Mutating a nanobody against a plasmid maintenance system killer protein

Target, the plasmid maintenance system killer protein from Bacteriovoracales: MFKVVLTKKCSNNLVKQKKEGSLSDDDFILIRTWISEMSIFGPDYIESCGNWNDHELKGDRIGQRSSSFSSGGRIIYKVKNNKIEISVVKITAEHN

Starting nanobody, numbered sequentially along the chain: QVQLQESGGGLVMTGGSLRLSCAVSGRILSDTIIAWFRQAPGKEREFVSGMSWSDGRKYSADSVKDRFTISRDKTKNTVYLQMNSLKPEDTAVYYCAALGVVLDVDEAEIEYETYWGQGTQVTVSS

Predicted starting complex, target first:
């Protein structure tokens, strides 16, 4: 199994997003589902299954990946051996 | 507080079929994955097949994806593993597991809640 962890910055931002209501209860269910799938099956599965629209990032985030849990929701993470470090969980404005 | 009971194991000839059952009781969170693992003697426990409790999304190891099918009967809280075209390499103890994650937002910690059944033996003979 793979170990999924949060950076301290990511942890603080999750607390803030919950207090502000930026992430719904349904968003947290999807985030927990992603953590479960990543922990059990690993990054190769997440990358290949198509359900998360997972892809490599470029530029300032080279070496990191993005998974989508909703139309605006993203999990940004990096893989180091069997450790998956989540750097960002965010909701972005859809259109704008 | 989640309990799992496997059944349906036994001895079968190569090419045969078995259906394993996992009766699930207790409180099951919507983001829980119910999964089958197996462990052959002298080997590590490996993932076989799984299903998301909330939406029925299915997962399968490549080695079995064309031979094993996972399904669920919500009215009985039971998950099944239909195993076809069995090979001697499928010989193992098969375990049902409930795999959950608790994300404590206030502490920003990931806690794993995993429950295992006691296992059922599957033996495939030549």
């Amino acid at each position: 199994m793979f170990k999924v962890v949060l950076t301290k910055k990511c942890s603080n931002n999750l607390v803030k997003q919950k207090k502000e209501g930026s992430l719904s209860d349904d968003d947290f269910i999807l985030i927990r589902t992603w953590i479960s799938e990543m922990s059990i099956f690993g990054p190769d599965y997440i990358e290949s299954c198509g359900n998360w629209n997972d892809h490599e990032l470029k530029g300032d985030r080279i070496g990191q990946r993005s998974s989508s849990f909703s139309s605006g929701g993203r999990i940004i993470y990096k893989v180091k051996n069997n450790k998956i470090e989540i750097s960002v969980v965010k909701i972005t404005a859809e259109h704008n | 507080q989640v309990q799992l009971q496997e059944s349906g194991g036994g001895l079968v000839m190569t090419g045969g079929s078995l259906r394993l059952s996992c009766a699930v009781s207790g409180r099951i969170l919507s983001d829980t994955i119910i999964a089958w693992f197996r462990q052959a003697p002298g080997k590590e426990r490996e993932f076989v097949s799984g299903m998301s409790w909330s939406d029925g999304r299915k997962y399968s190891a490549d080695s079995v994806k064309d031979r094993f099918t996972i399904s669920r009967d919500k009215t009985k809280n039971t998950v099944y593993l239909q195993m076809n075209s069995l090979k001697p390499e499928d010989t193992a103890v098969y375990y049902c597991a409930a795999l959950g994650v608790v994300l404590d937002v206030d502490e920003a910690e990931i806690e794993y809640e995993t429950y295992w059944g006691q296992g059922t033996q599957v033996t495939v003979s030549s």

Every structure and binding outcome here is a computed prediction, and none is measured.

Logged D106N, in the binder's CDR3. Predicted affinity for the target: maintained. Both aspartate and asparagine only graze target V15, so the charge here seems to matter little. Binder V105 slips off V15 at no evident cost. The starting design remains the parent.

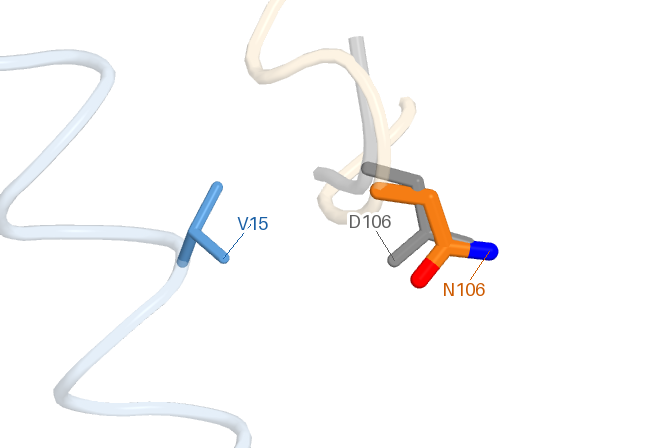
D106N near target V15, with the old side chain in gray, the new one in orange and target residues in blue. These views use one predicted model apiece and draw its polar contacts as dashes; the text goes by what most predictions agree on, which may be fewer bonds.

The V102A variant, also in CDR3, is predicted to engage the target about as strongly as the parent. The valine has no lasting contact and the alanine just brushes target R32, so there is probably little to lose by trimming it. The parent stays.

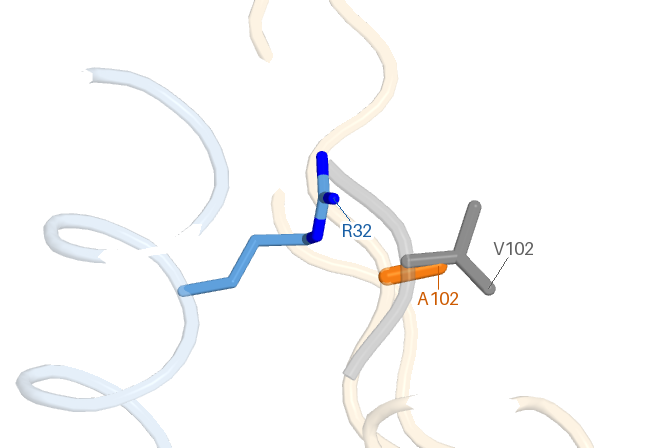
V102A beside target R32.

The thing to know about D31L+I33E, in CDR1, is that it weakens the predicted interaction. In the parent, D31 forms a salt bridge with target R32, and I33 rests on target S36, I40 and F41. The variant cannot be placed reliably, so its contacts are unknown. A carboxylate against that largely nonpolar patch is a plausible liability, but the two mutations cannot be separated. Both are dropped.

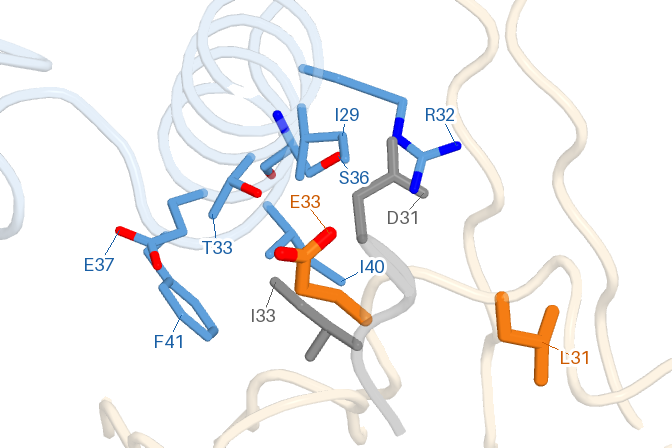
D31L+I33E with target R32, S36, I40 and F41.

In silico, the V105F variant's affinity is on par with the parent's. This CDR3 valine touches target L14, V15, K18 and F28. The phenylalanine keeps only F28, which binder L103 then leaves. Those contacts appear dispensable or replaceable, and the parent is unchanged.

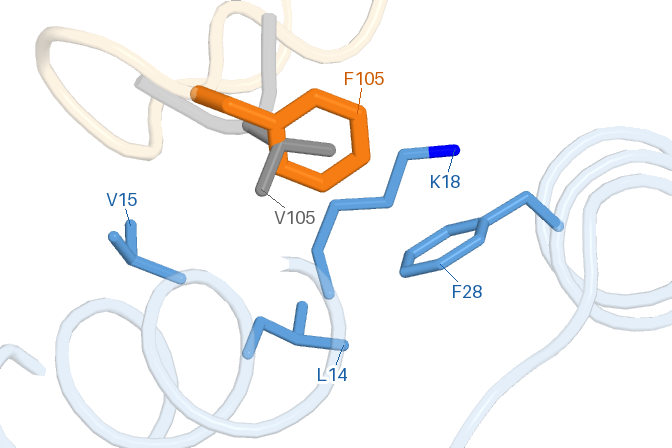
V105F with target L14, V15, K18 and F28.

V105P+Y112F renders the binder less potent in the model. Proline reaches only target K18. At CDR3 position 112, phenylalanine still lies against target S39 but lacks the hydroxyl for hydrogen bonds to S39 and the target's V4 backbone. Since V105F sheds contacts harmlessly, the lost hydroxyl is a reasonable suspect, though proline's constraint on the loop could also be responsible. Neither is kept.

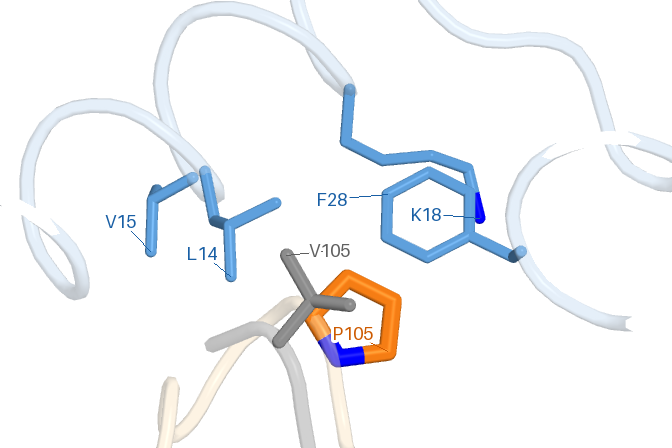
V105P with target L14, V15, K18 and F28.

It would seem that D31S+I33V leaves predicted affinity much higher. Serine gives up the salt bridge but still touches target R32, adds target T33, and hydrogen bonds through backbone to target S36. Valine keeps the isoleucine's partners and adds target E37. Elsewhere, binder F37 reaches target I40 and binder V101 reaches R32, although binder D55 comes near the like-charged E37. The smaller side chains may let CDR1 settle closer to the target's helix. The pair shares the credit, and this variant becomes the parent.

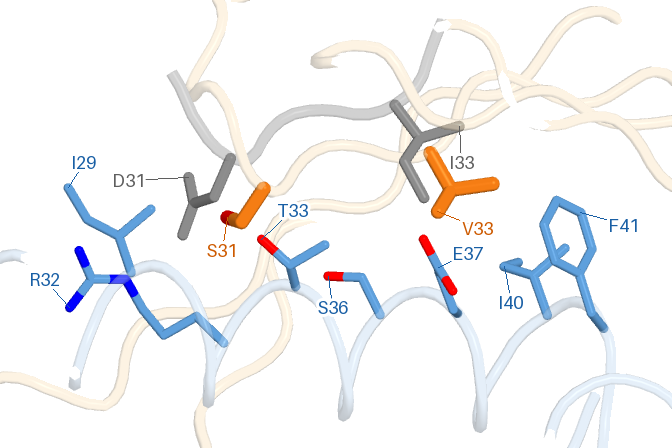
D31S+I33V with target R32, T33, S36, E37, I40 and F41.

Logged S52R, in CDR2. Predicted affinity: sharply worsened. The serine hydrogen bonds to target E37, while the arginine forms a salt bridge with it and leans on target T33. The contacts look favorable and do not explain the drop. S52 stays.

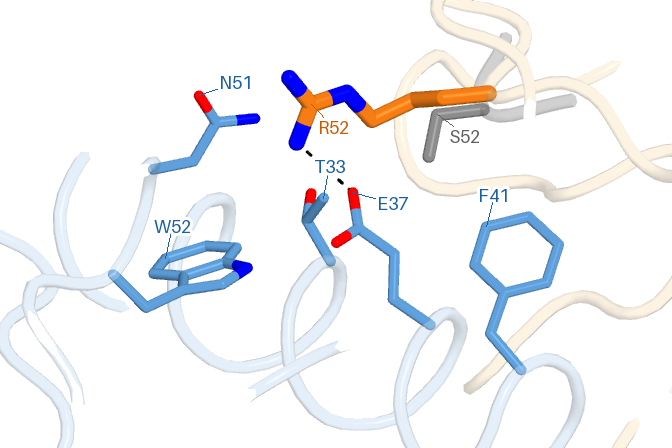
S52R with target T33 and E37.

The V33M variant is expected to engage the target far less strongly than the parent. Methionine meets the same target residues as valine: S36, E37, I40 and F41. However, binder S31 loses its packing on target R32 and T33, and binder F37 leaves target I40. The longer side chain probably props its neighbors away from the helix. It is discarded.

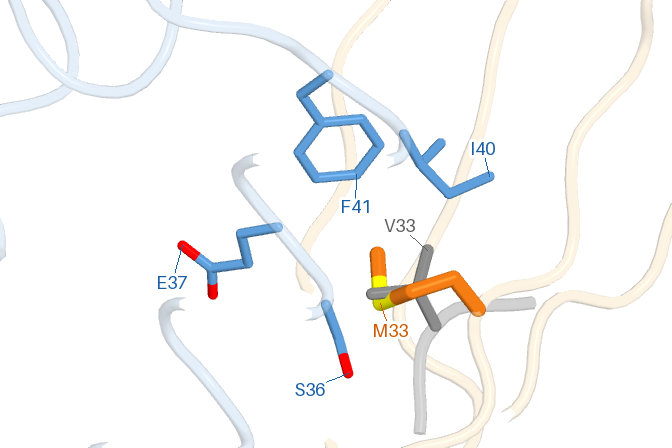
V33M with target S36, E37, I40 and F41.

As for V33T, it strengthens the modelled interaction. Threonine has nearly valine's shape and still sits on target S36, I40 and F41, but it adds side-chain and backbone hydrogen bonds with S36. Binder L99 also gains a backbone hydrogen bond with S36, binder A35 reaches target I40, and binder D55 no longer lies close to target E37. A small branched residue with a hydroxyl apparently suits a patch that is part polar, part greasy. This is the new parent.

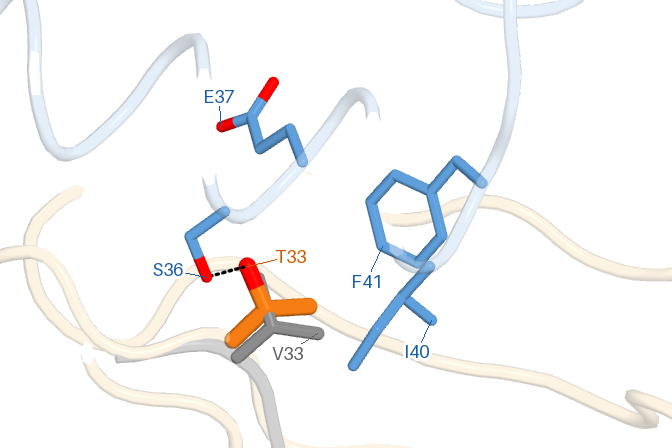
V33T with target S36, E37, I40 and F41.

In silico, the affinity of D55N+I110L matches the parent's. In CDR2, D55 has no stable contact, whereas asparagine hydrogen bonds to target E37. In CDR3, leucine keeps the isoleucine's contacts with target V4, L6 and I35 but loses V5. The changes may be minor or may cancel, and neither is carried forward.

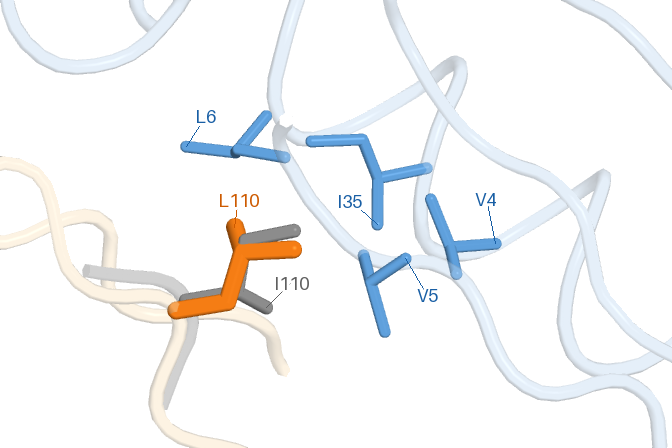
I110L with target V4, V5, L6 and I35.

I110L+T114I renders the binder neither more nor less potent in the prediction. Leucine again lets go of target V5. Further along CDR3, isoleucine reaches target M1, where threonine had no steady partner. A contact with the very end of the target chain may be worth little. The parent holds.

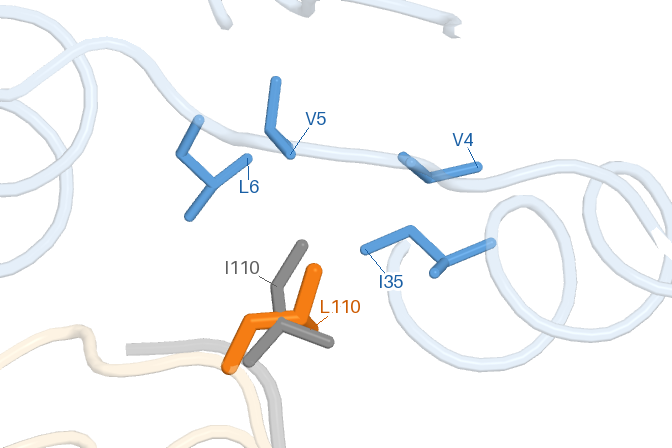
I110L beside target V4, V5, L6 and I35.

It appears that Y59F+L99I leaves computed affinity far lower. In CDR2, phenylalanine keeps the tyrosine's packing on target F41 and Y45. In CDR3, isoleucine keeps target I40 and the backbone hydrogen bond with target S36, but no longer packs against S36 or target M1. Binder T33 also loses its packing on S36, and binder D55 returns toward target E37. Branching nearer the backbone at 99 may disturb the fit, though the missing hydroxyl at 59 cannot be excluded. Both are dropped.

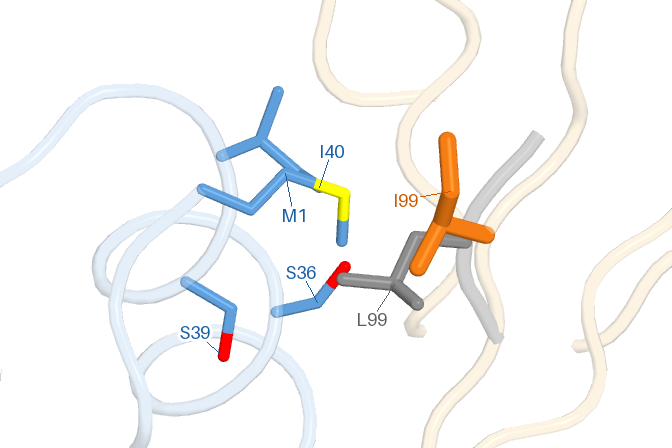
L99I with target M1, S36, S39 and I40.

Logged S31P+S52T. Predicted affinity: greatly reduced. Proline still touches target R32 and T33, but the backbone hydrogen bond with target S36 is gone. Threonine at 52 touches target E37 without the serine's hydrogen bond. Binder L99 also comes off S36. Loosening this polar network is a likely cause, with the share of each mutation unknown. Both serines stay.

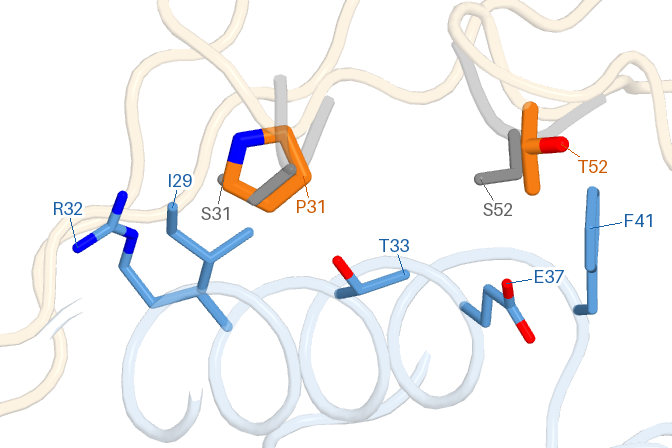
S31P+S52T with target R32, T33 and E37.

The I110L+E111V variant is predicted to engage the target more strongly than the parent. L110 now holds only target L6 and I35, and CDR3 position 111 has no settled contact as either glutamate or valine. Binder L103 shifts from target F28 and R32 to L14 and V15. I110L brings no gain in its earlier pairings, which hints that removing the glutamate helps indirectly, perhaps by reshaping the loop, but E111V is not tested alone. Both mutations pass into the parent.

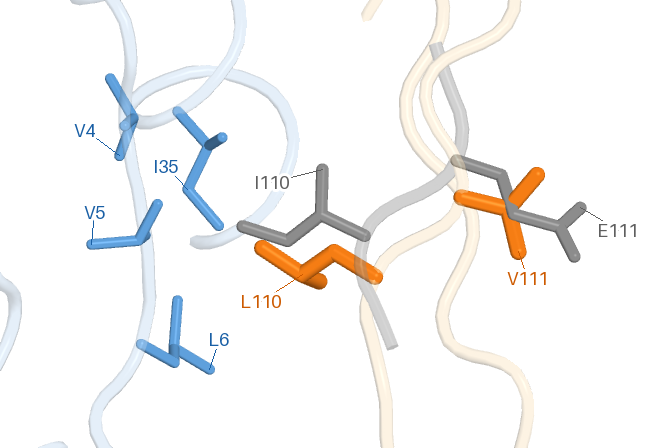
I110L+E111V with target V4, V5, L6 and I35.

The point to note about T33V is that it weakens the predicted interaction. Valine still covers target S36, I40 and F41, but the threonine's hydrogen bonds with S36 and the backbone of target E37 disappear, as does binder L99's bond with S36. New backbone hydrogen bonds from binder S31 and V101 evidently do not compensate. This reversal supports a role for the hydroxyl, and threonine is retained.

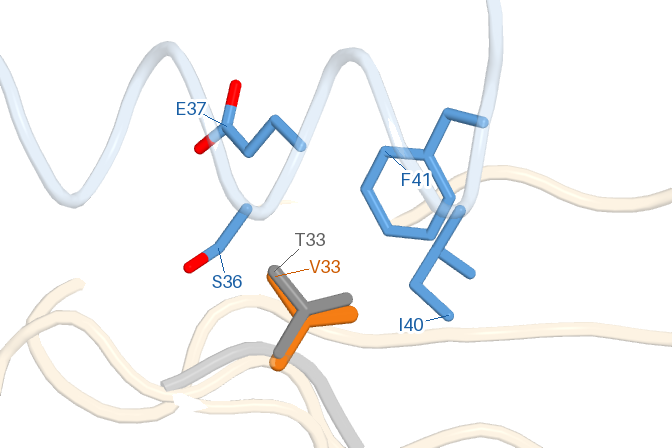
T33V beside target S36, E37, I40 and F41.

In silico, the affinity of S52R+D106R is level with the parent's. R52 replaces the serine's hydrogen bond to target E37 with a salt bridge, but binder R57 loses its own, so one bridge is traded for another. Position 106 has no regular contact before or after. Why R52 is tolerated here and costly earlier is unclear, since both the parent and position 106 differ. The parent stands.

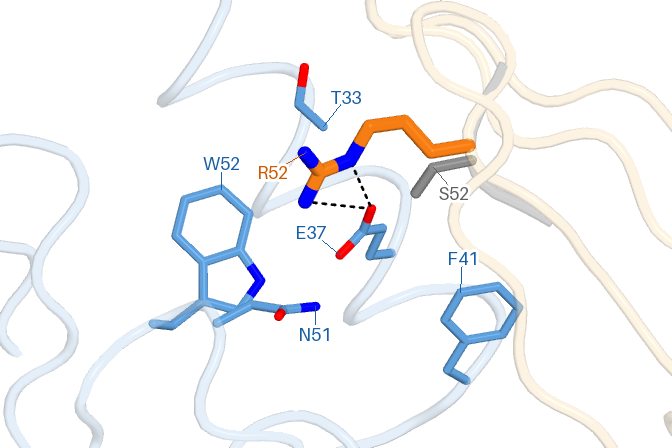
S52R beside target T33 and E37.

The best design carries D31S+I33T+I110L+E111V, has a confidently modelled interface, and is predicted to bind far better than the start: QVQLQESGGGLVMTGGSLRLSCAVSGRILSSTTIAWFRQAPGKEREFVSGMSWSDGRKYSADSVKDRFTISRDKTKNTVYLQMNSLKPEDTAVYYCAALGVVLDVDEAELVYETYWGQGTQVTVSS

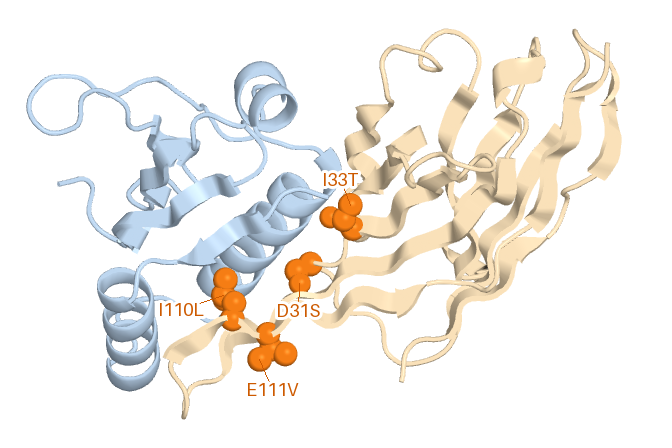
The final complex, with the target in pale blue, the binder in pale orange and the side chains that differ from the start as orange spheres.

The predictions favor a close fit along the target helix from R32 to F41. The clearest preference is at binder position 33, where small, branched threonine both hydrogen bonds to target S36 and covers I40 and F41. The best design surrounds it with a small serine at 31, leucine at 99 against target I40, and aromatic F37, F47 and Y59 over target I40, F41 and Y45. Target E37 takes a hydrogen bond from binder S52 and a salt bridge from binder R57.

In CDR3, the models favor an aliphatic residue at 110 against target L6 and I35, and tyrosine at 112 to bond with the target's V4 backbone. Uncharged valine at 111 does well alongside L110, while binder positions 102, 105 and 106 tolerate some change. The predictions argue against a long side chain at 33, and arginine at 52 brings no gain in either setting. Glutamate at 33, proline at 31 or 105, threonine at 52, isoleucine at 99 and loss of the hydroxyl at 59 or 112 also warrant caution, though each is seen only in a weaker double mutant.